# Mutating a minibinder against a BsuPI domain protein

The starting design was a 92-residue minibinder that sat on a short strand of its target, an intracellular proteinase inhibitor BsuPI domain-containing protein from Planococcaceae.

Target sequence: MRKLWSVWIFGILLLAACGSTEMNESSGEGGEEMTNELTQQLKEENGDYFLVITNGTEEDVTLTFTSGQQFEYQLFDDAGETIYTYSMNKMFTQALSEQVVAAGDSWEVSLDLKNELTSMSVPEGTYRLDVWSLAEQFDDEKVSIENFEWSGQ

Starting binder: SPNEIDLTFAFTVHTRRGIRPVHAPATYDMRRDRFRIDSVYAEEGTYEVRLRHDRERGEIVLTVRDEDGRENIVTGDFEDPMNGDPVTFRLQ

Structure prediction before any mutation:
Amino acid sequence: MRKLWSVWIFGILLLAACGSTEMNESSGEGGEEMTNELTQQLKEENGDYFLVITNGTEEDVTLTFTSGQQFEYQLFDDAGETIYTYSMNKMFTQALSEQVVAAGDSWEVSLDLKNELTSMSVPEGTYRLDVWSLAEQFDDEKVSIENFEWSGQ
Amino acid sequence: SPNEIDLTFAFTVHTRRGIRPVHAPATYDMRRDRFRIDSVYAEEGTYEVRLRHDRERGEIVLTVRDEDGRENIVTGDFEDPMNGDPVTFRLQ
């Protein structure tokens, strides 16, 4: 009975770890690796933040948007209260739009986060930042930074 | 209509009962370069929204009047809505 529990846990971990490790080494060279999935990630570059959508499949993917809004983000304080929502003070078109991401490629959109938070006078602090694509191809999956530090500038 | 673009304005206003989110579906007439507010929606309160397009400053100005007669002025820089670039509004 004790051996059965150990074998189940150990077996599962070995299969996942071995497969994932080998593929991760191959995929480190860019978007040419076939992961068979569409993913989203945050990238910080020179003080700007970007939502990066990567098509790891073998086929072109068309991202579809039901309005001019392509992403959403929210800031939460340490009590879990929403203190800022990107879309709350915006005008968006209601026109449908599309963005093609070729097989193995990435597409990115700037959040313009620092300019936005400065313009809206968001207080200095440490927040949880949640970001997600509004492309219909995603199922409300969020990318989060648990301790996003905002200097007020 | 092929000459009209449907839009939604989202903004916040300060009322005696606190900060309230307000949405205003609108139509932009491309041939006349004019906006029309079609309706106003909020979960709490009733609001009247008047829009002015200041073409020389490149601004959209919303004057929002609540039930108590308090007015909020919300301003955003107008960008070409066909490009999909959002307009950000700020309370005055």

The binder's first and seventh strands made backbone hydrogen bonds along target Asn89 to Gln94. Binder Leu7, Phe9, Val87 and Phe89 gathered around target Met91, while binder Pro86 rested against target Phe92. All structures and binding changes here were computed, and none was observed in an experiment. Each step started from the best design so far, called the parent.

## 1. p.Thr8Ile

Binding was evaluated for p.Thr8Ile, which was predicted to help. In the binder's first strand, threonine had hydrogen-bonded to target Gln94. Isoleucine gave up that bond but lay against both Gln94 and target Phe92, keeping the backbone pairing. The added hydrophobic contact probably outweighed the lost polar one, and this variant became the parent.

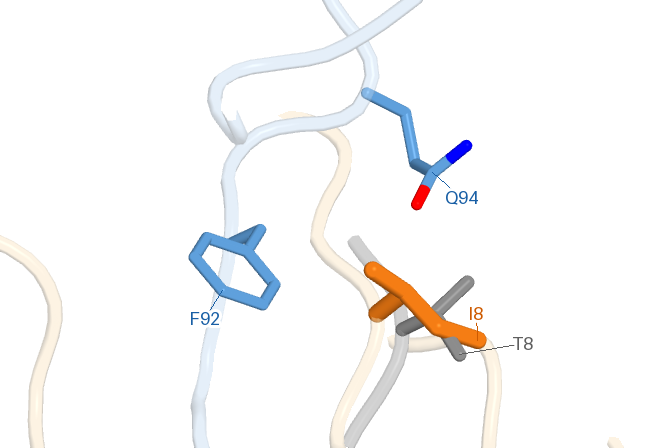
The p.Thr8Ile site, with the old side chain gray, the new one orange, and target Phe92 and Gln94 blue. Throughout, dashed lines are the polar contacts of just the one model drawn; the text follows the consensus of the predictions, so the two can differ.

## 2. p.Ile60Met

Checked in silico, p.Ile60Met looked like a wash. Isoleucine in the binder's fifth strand had only grazed target Met91, and the longer methionine reached it fully. A backbone bond formed between binder Ala10 and target Asn89, while one between binder Phe11 and target Met88 disappeared. The parent stayed.

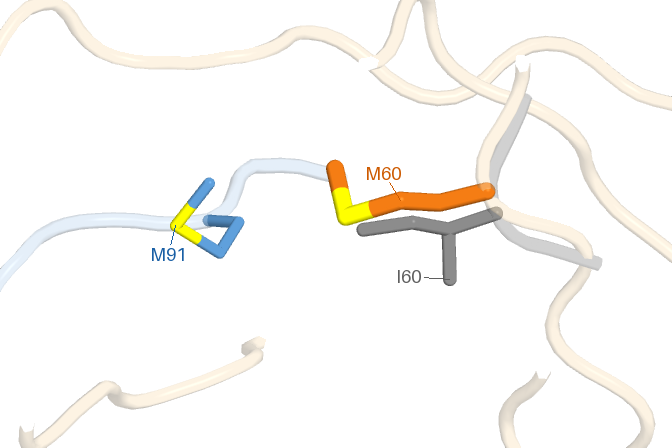
Mutation p.Ile60Met beside target Met91, with the old binder laid onto the new pose.

## 3. p.Phe35Tyr

Modeled here was p.Phe35Tyr, and it appeared to impair binding. This third-strand position lost its light touch on target Met91, and binder Thr88 stopped leaning on target Lys90. The backbone bonds shifted as in step 2. The extra hydroxyl may have suited the greasy surroundings of Met91 poorly, and the mutation was dropped.

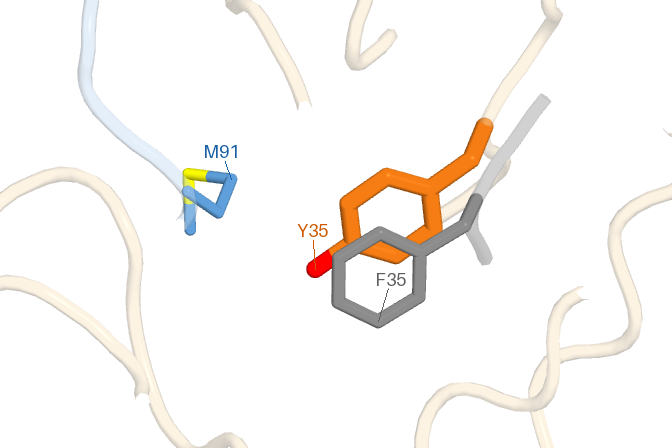
The p.Phe35Tyr site with target Met91.

## 4. p.Ala10Gln

With p.Ala10Gln, predicted binding came out about equal to the parent's. Alanine in the first strand had touched target Met88, whereas glutamine hydrogen-bonded to the backbone of target Ser87. Strand pairing with target Lys90 survived, but binder Thr88 lost its packing there. Gains and losses seemingly canceled, so alanine stayed.

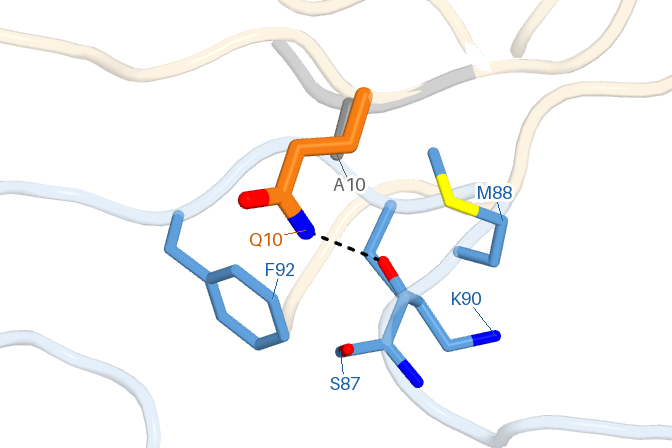
Mutation p.Ala10Gln among target Ser87, Met88, Lys90 and Phe92.

## 5. p.Asp6Asn/p.Leu7Lys/p.Ala10Trp/p.Ile60Tyr

The model suggested that p.Asp6Asn/p.Leu7Lys/p.Ala10Trp/p.Ile60Tyr severely hindered recognition of the target. In the parent, binder Asp6 had met target Gln94, Leu7 had met target Met91 and Thr93, Ala10 had met target Met88 and Lys90, and Ile60 had brushed Met91. The variant could not be placed reliably and was discarded. New charge or bulk could have been responsible, but this step did not separate them.

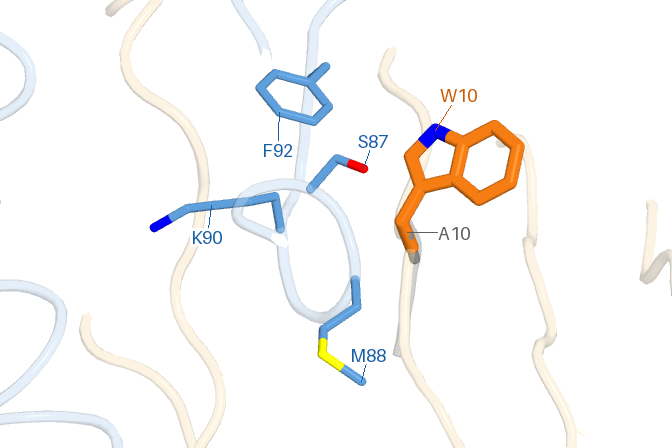
Mutation p.Ala10Trp laid onto the parent's pose, with target Ser87, Met88, Lys90 and Phe92.

## 6. p.Pro86Leu

When p.Pro86Leu was evaluated, it hurt predicted binding badly. Proline in this binder loop had rested on target Phe92, and the leucine variant had no trustworthy docked structure. Since leucine is also hydrophobic, proline's compact shape or its restraint on the backbone probably mattered. Proline was kept.

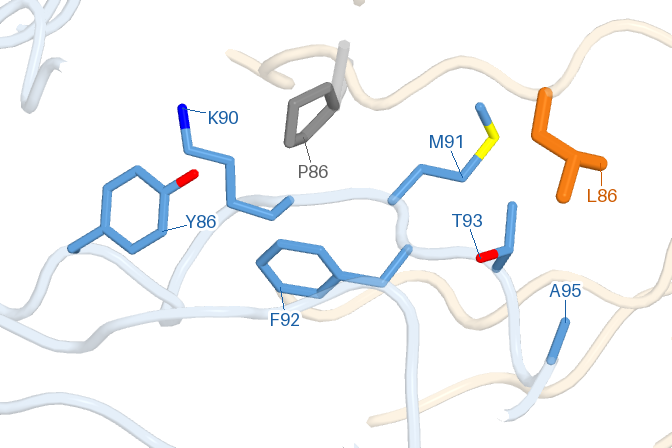
Mutation p.Pro86Leu overlaid on the parent's pose, near target Tyr86, Met91 and Phe92.

## 7. p.Leu7Lys

In silico, p.Leu7Lys looked like a major downgrade. Binder Leu7 had covered target Met91 and Thr93, and lysine left the binding mode unresolved. Burying a charge against methionine was the likely problem. This rejected mutation could have sufficed to explain step 5, although that did not clear the other mutations there.

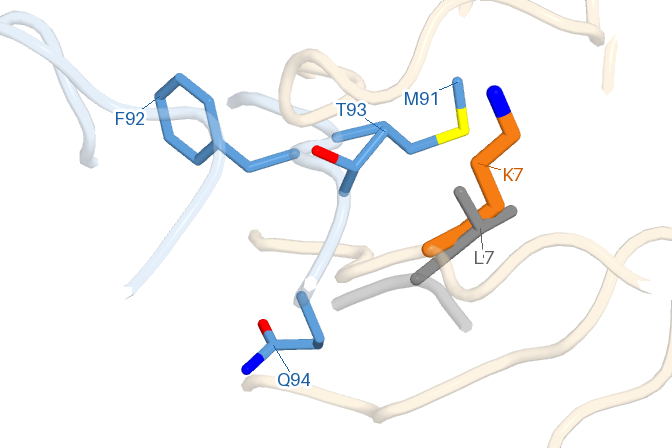
Mutation p.Leu7Lys laid onto the parent's pose, along target Met91 to Gln94.

## 8. p.Phe9Arg

The case modeled was p.Phe9Arg, which appeared to impair binding greatly. Binder Phe9, on the same face of the first strand as Leu7, had also pressed against target Met91. No dependable complex emerged with arginine, plausibly because this nonpolar cluster could not accommodate a long, charged side chain. The parent was unchanged.

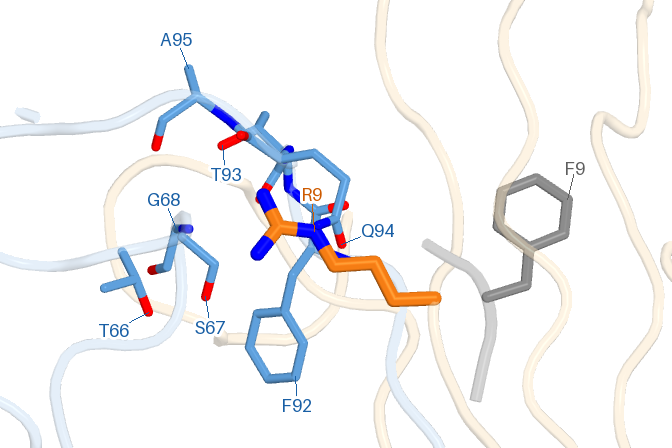
Mutation p.Phe9Arg superposed on the parent's pose, with target Ser67, Phe92, Thr93 and Gln94.

## 9. p.Phe89Arg

With p.Phe89Arg, computed binding came out far weaker than the parent's. Binder Phe89 in the seventh strand had paired with the backbone of target Asn89 and lain across target Asn89, Lys90 and Met91. The variant's placement was uncertain, and it was set aside. Arginine presumably replaced that broad nonpolar surface poorly.

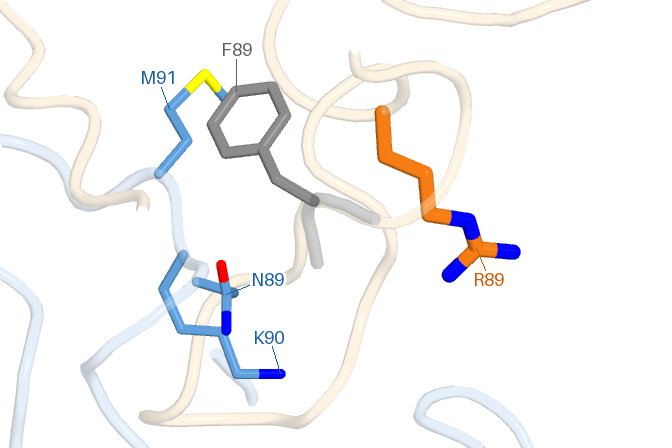
Mutation p.Phe89Arg laid onto the parent's pose, with target Asn89, Lys90 and Met91.

## 10. p.Asp6Gly/p.Phe9Val/p.Phe78Ile/p.Arg90Pro

The model suggested that p.Asp6Gly/p.Phe9Val/p.Phe78Ile/p.Arg90Pro hindered recognition. Binder Asp6 had paired with target Gln94, binder Phe9 and the helical Phe78 had contacted target Met91, and binder Arg90 had skimmed target Ser119 and Met120. The new contacts could not be assigned with confidence. Glycine and proline both tend to destabilize strands, which might explain the loss, but no mutation was isolated and none was kept.

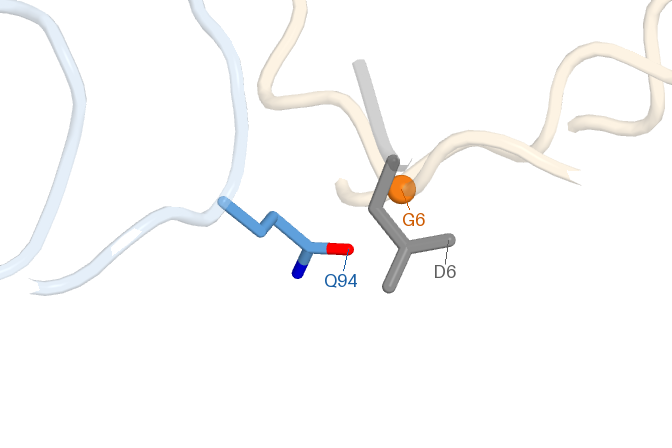
The p.Asp6Gly site with target Gln94.

## 11. p.Thr88Asp

Binding was computed for p.Thr88Asp, which hurt it greatly. Binder Thr88 in the seventh strand had both hydrogen-bonded to and leaned on target Lys90. Aspartate might have been expected to form a salt bridge, yet no convincing complex resulted. Its weaker strand preference, or repulsion from nearby target Glu116, may have been the cause. Threonine stayed.

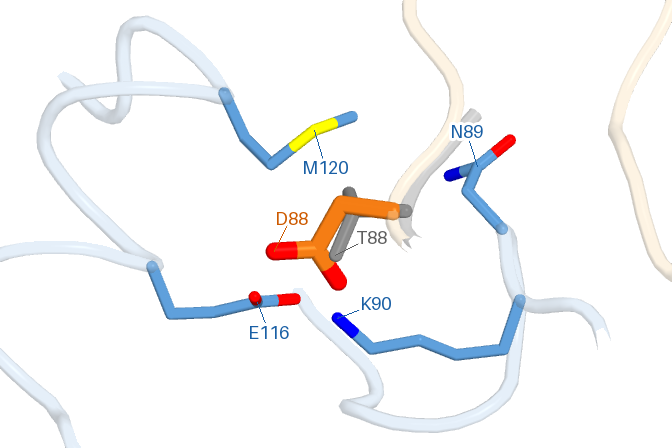
Mutation p.Thr88Asp overlaid on the parent's pose, with target Asn89, Lys90, Glu116 and Met120.

## 12. p.Phe9Ala

An in silico check made p.Phe9Ala look like a wash. Alanine still contacted target Met91, and binder Phe35 now did so more fully, perhaps compensating for the missing ring. The backbone bonds shifted as in step 2, and binder Thr88 lost its hydrogen bond to target Lys90. Alanine was not adopted, but it implied that step 8 had suffered more from adding arginine than from removing phenylalanine.

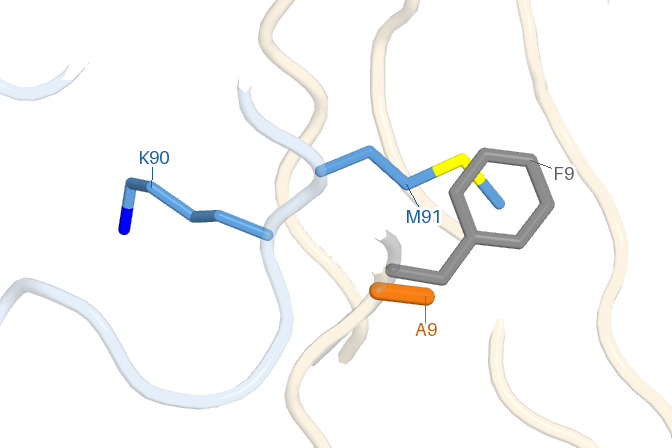
The p.Phe9Ala site with target Lys90 and Met91.

## 13. p.Thr88Tyr

As modeled, p.Thr88Tyr appeared to impair binding severely. It replaced the threonine that had engaged target Lys90, and the resulting arrangement was too uncertain to interpret. Tyrosine is uncharged and comfortable in strands, so together with step 11 this hinted at a need for threonine's particular small, neutral, branched shape. The parent stood.

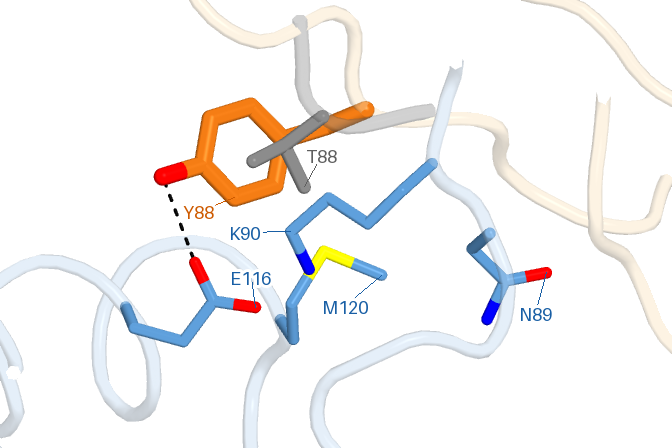
Mutation p.Thr88Tyr with target Asn89, Lys90, Glu116 and Met120.

## 14. p.Phe89His

With p.Phe89His, predicted binding came out much weaker than the parent's. Histidine kept a ring where binder Phe89 had spanned target Asn89 to Met91, but it gave no reliable binding mode and was rejected. Taken with the arginine result, this suggested that the site needed a large hydrophobic face.

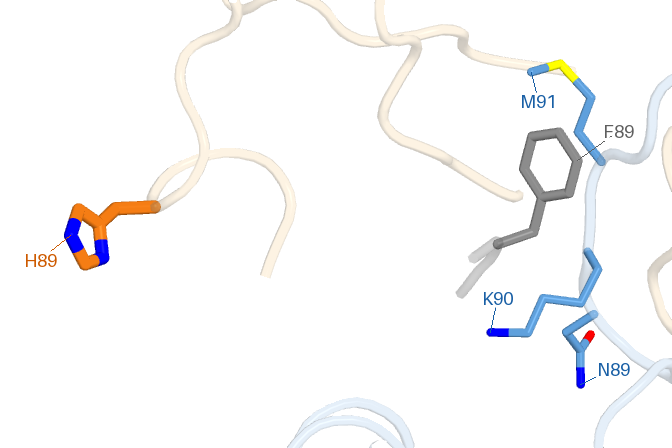
Mutation p.Phe89His laid onto the parent's pose, beside target Asn89, Lys90 and Met91.

## 15. p.Thr12Asn

The model suggested that p.Thr12Asn greatly enhanced recognition. Threonine in the binder's first strand had hydrogen-bonded to target Asn89, whereas asparagine settled against target Met88. Binder Ala10 gained a backbone bond to target Asn89, while the bonds from binder Phe11 to target Met88 and binder Thr88 to target Lys90 were lost.

Those same secondary shifts had brought no benefit in step 12. Asparagine may simply have fitted better beside Met88, but the contacts did not explain the size of the gain. This variant became the parent.

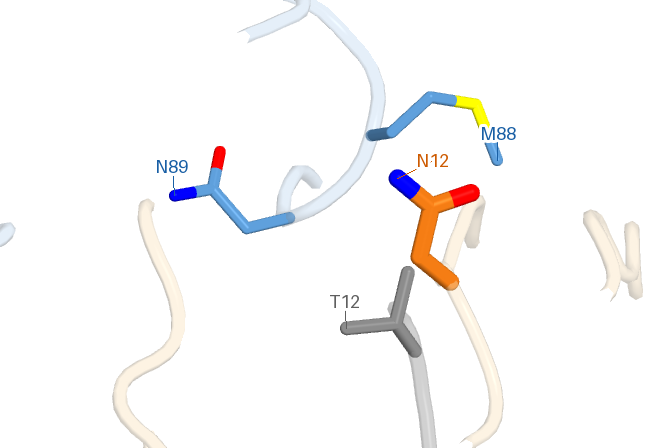
The p.Thr12Asn site with target Met88 and Asn89.

## 16. p.Ile8Arg/p.Pro25Thr/p.Val74Phe/p.Pro81Leu

On evaluation, p.Ile8Arg/p.Pro25Thr/p.Val74Phe/p.Pro81Leu helped predicted binding. Binder Arg8 lost isoleucine's packing against target Phe92 but kept the backbone bond and the contact with target Gln94. Its long, polar side chain also hydrogen-bonded to target loop residues Ser67 and Gln69. Binder Thr25 grazed Gln94 as proline had, Phe74 made no lasting target contact, and Leu81 in the helix newly brushed target Thr93.

Elsewhere, binder Ile5, Leu7 and Leu51 gained contacts with target Thr93, Gln94 and Met91, respectively. Binder Asn12 and His23 let go of target Met88, and binder Phe78 left Met91. Arginine was a plausible contributor, but the credit belonged to the set, which was carried forward whole.

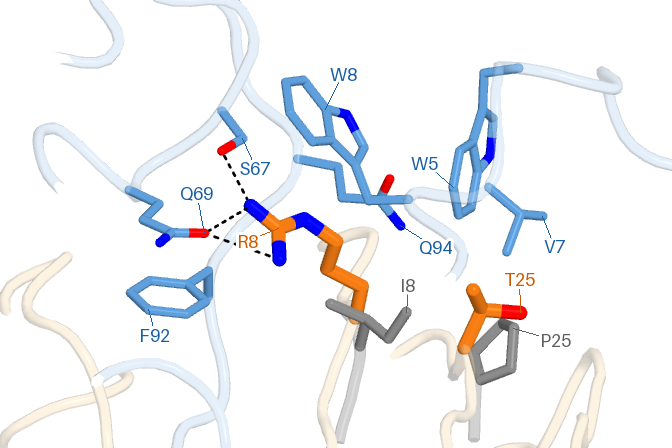
Mutations p.Ile8Arg/p.Pro25Thr with target Ser67, Gln69, Phe92 and Gln94, the old binder laid onto the new pose.

## 17. p.Arg8Tyr/p.Ile60Thr/p.Pro86Ala/p.Arg90Lys

Checked in silico, p.Arg8Tyr/p.Ile60Thr/p.Pro86Ala/p.Arg90Lys looked like a downgrade. Binder Tyr8 kept the hydrogen bonds to target Ser67 and Gln69 and added packing against target Ser67 and Phe92. Binder Thr60, Ala86 and Lys90 preserved their predecessors' contacts with target Met91, Phe92 and Ser119, respectively. Binder Leu51 lost Met91 while binder Leu81 gained it, and contacts formed with target Met88 and Asn89. These changes offered no clear reason for the decline, and the set was dropped.

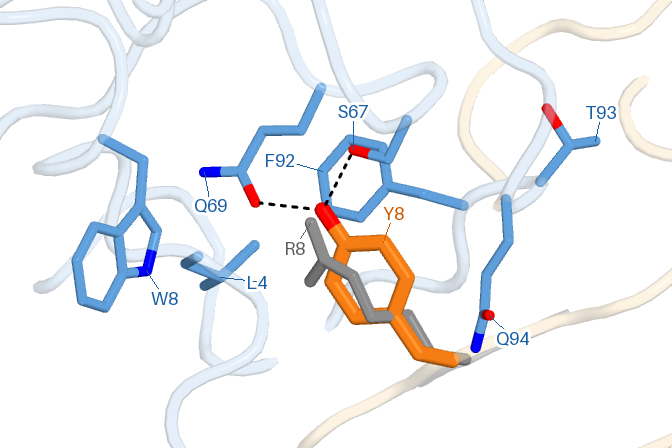
Mutation p.Arg8Tyr among target Ser67, Gln69, Phe92 and Gln94.

## 18. p.Asp38Tyr

Modeled in this step was p.Asp38Tyr, which appeared to leave binding unaffected. Neither side chain at this third-strand position held a persistent contact with the target, which probably explained why trading a charge for a ring mattered so little. The parent was retained.

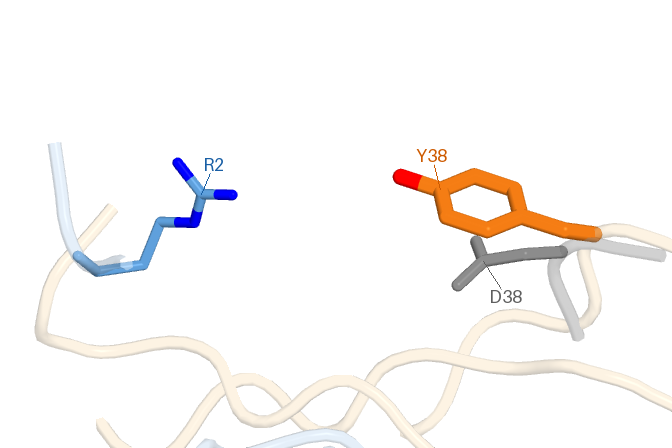
The p.Asp38Tyr site with target Arg2.

## The resulting design and what the target wants

The best design overall came from step 16 and carried p.Thr8Arg/p.Thr12Asn/p.Pro25Thr/p.Val74Phe/p.Pro81Leu relative to the start. Its predicted binding was far better than the starting design's, and its interface was modeled with confidence.

Final binder: SPNEIDLRFAFNVHTRRGIRPVHATATYDMRRDRFRIDSVYAEEGTYEVRLRHDRERGEIVLTVRDEDGRENIFTGDFEDLMNGDPVTFRLQ

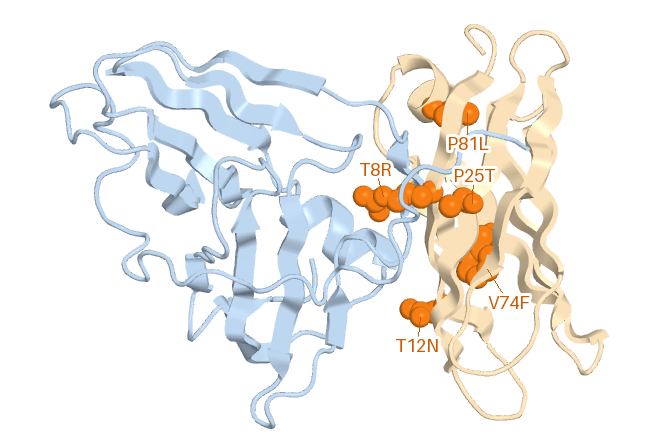
The whole final complex, with the target pale blue, the binder pale orange and side chains that differ from the start as orange spheres.

The predictions favored a binder that paired its first and seventh strands with target Asn89 to Gln94 and enclosed target Met91 in nonpolar side chains, finally Leu7, Phe9, Leu51, Val87 and Phe89. Binder position 7 did best with leucine and position 89 with a large hydrophobic ring, whereas position 9 tolerated alanine. Binder Pro86 against target Phe92 and binder Thr88 against target Lys90 were preferred to every single replacement tried.

The room for predicted improvement lay around that core. Asparagine was strongly favored over threonine at binder position 12. Position 8 did well with isoleucine against target Phe92 or, within a group of mutations, arginine reaching target Ser67 and Gln69. The predictions argued against positive charge at binder positions 7, 9 and 89, histidine at 89, tyrosine at 35, leucine at 86, and either an acid or a bulky ring at 88.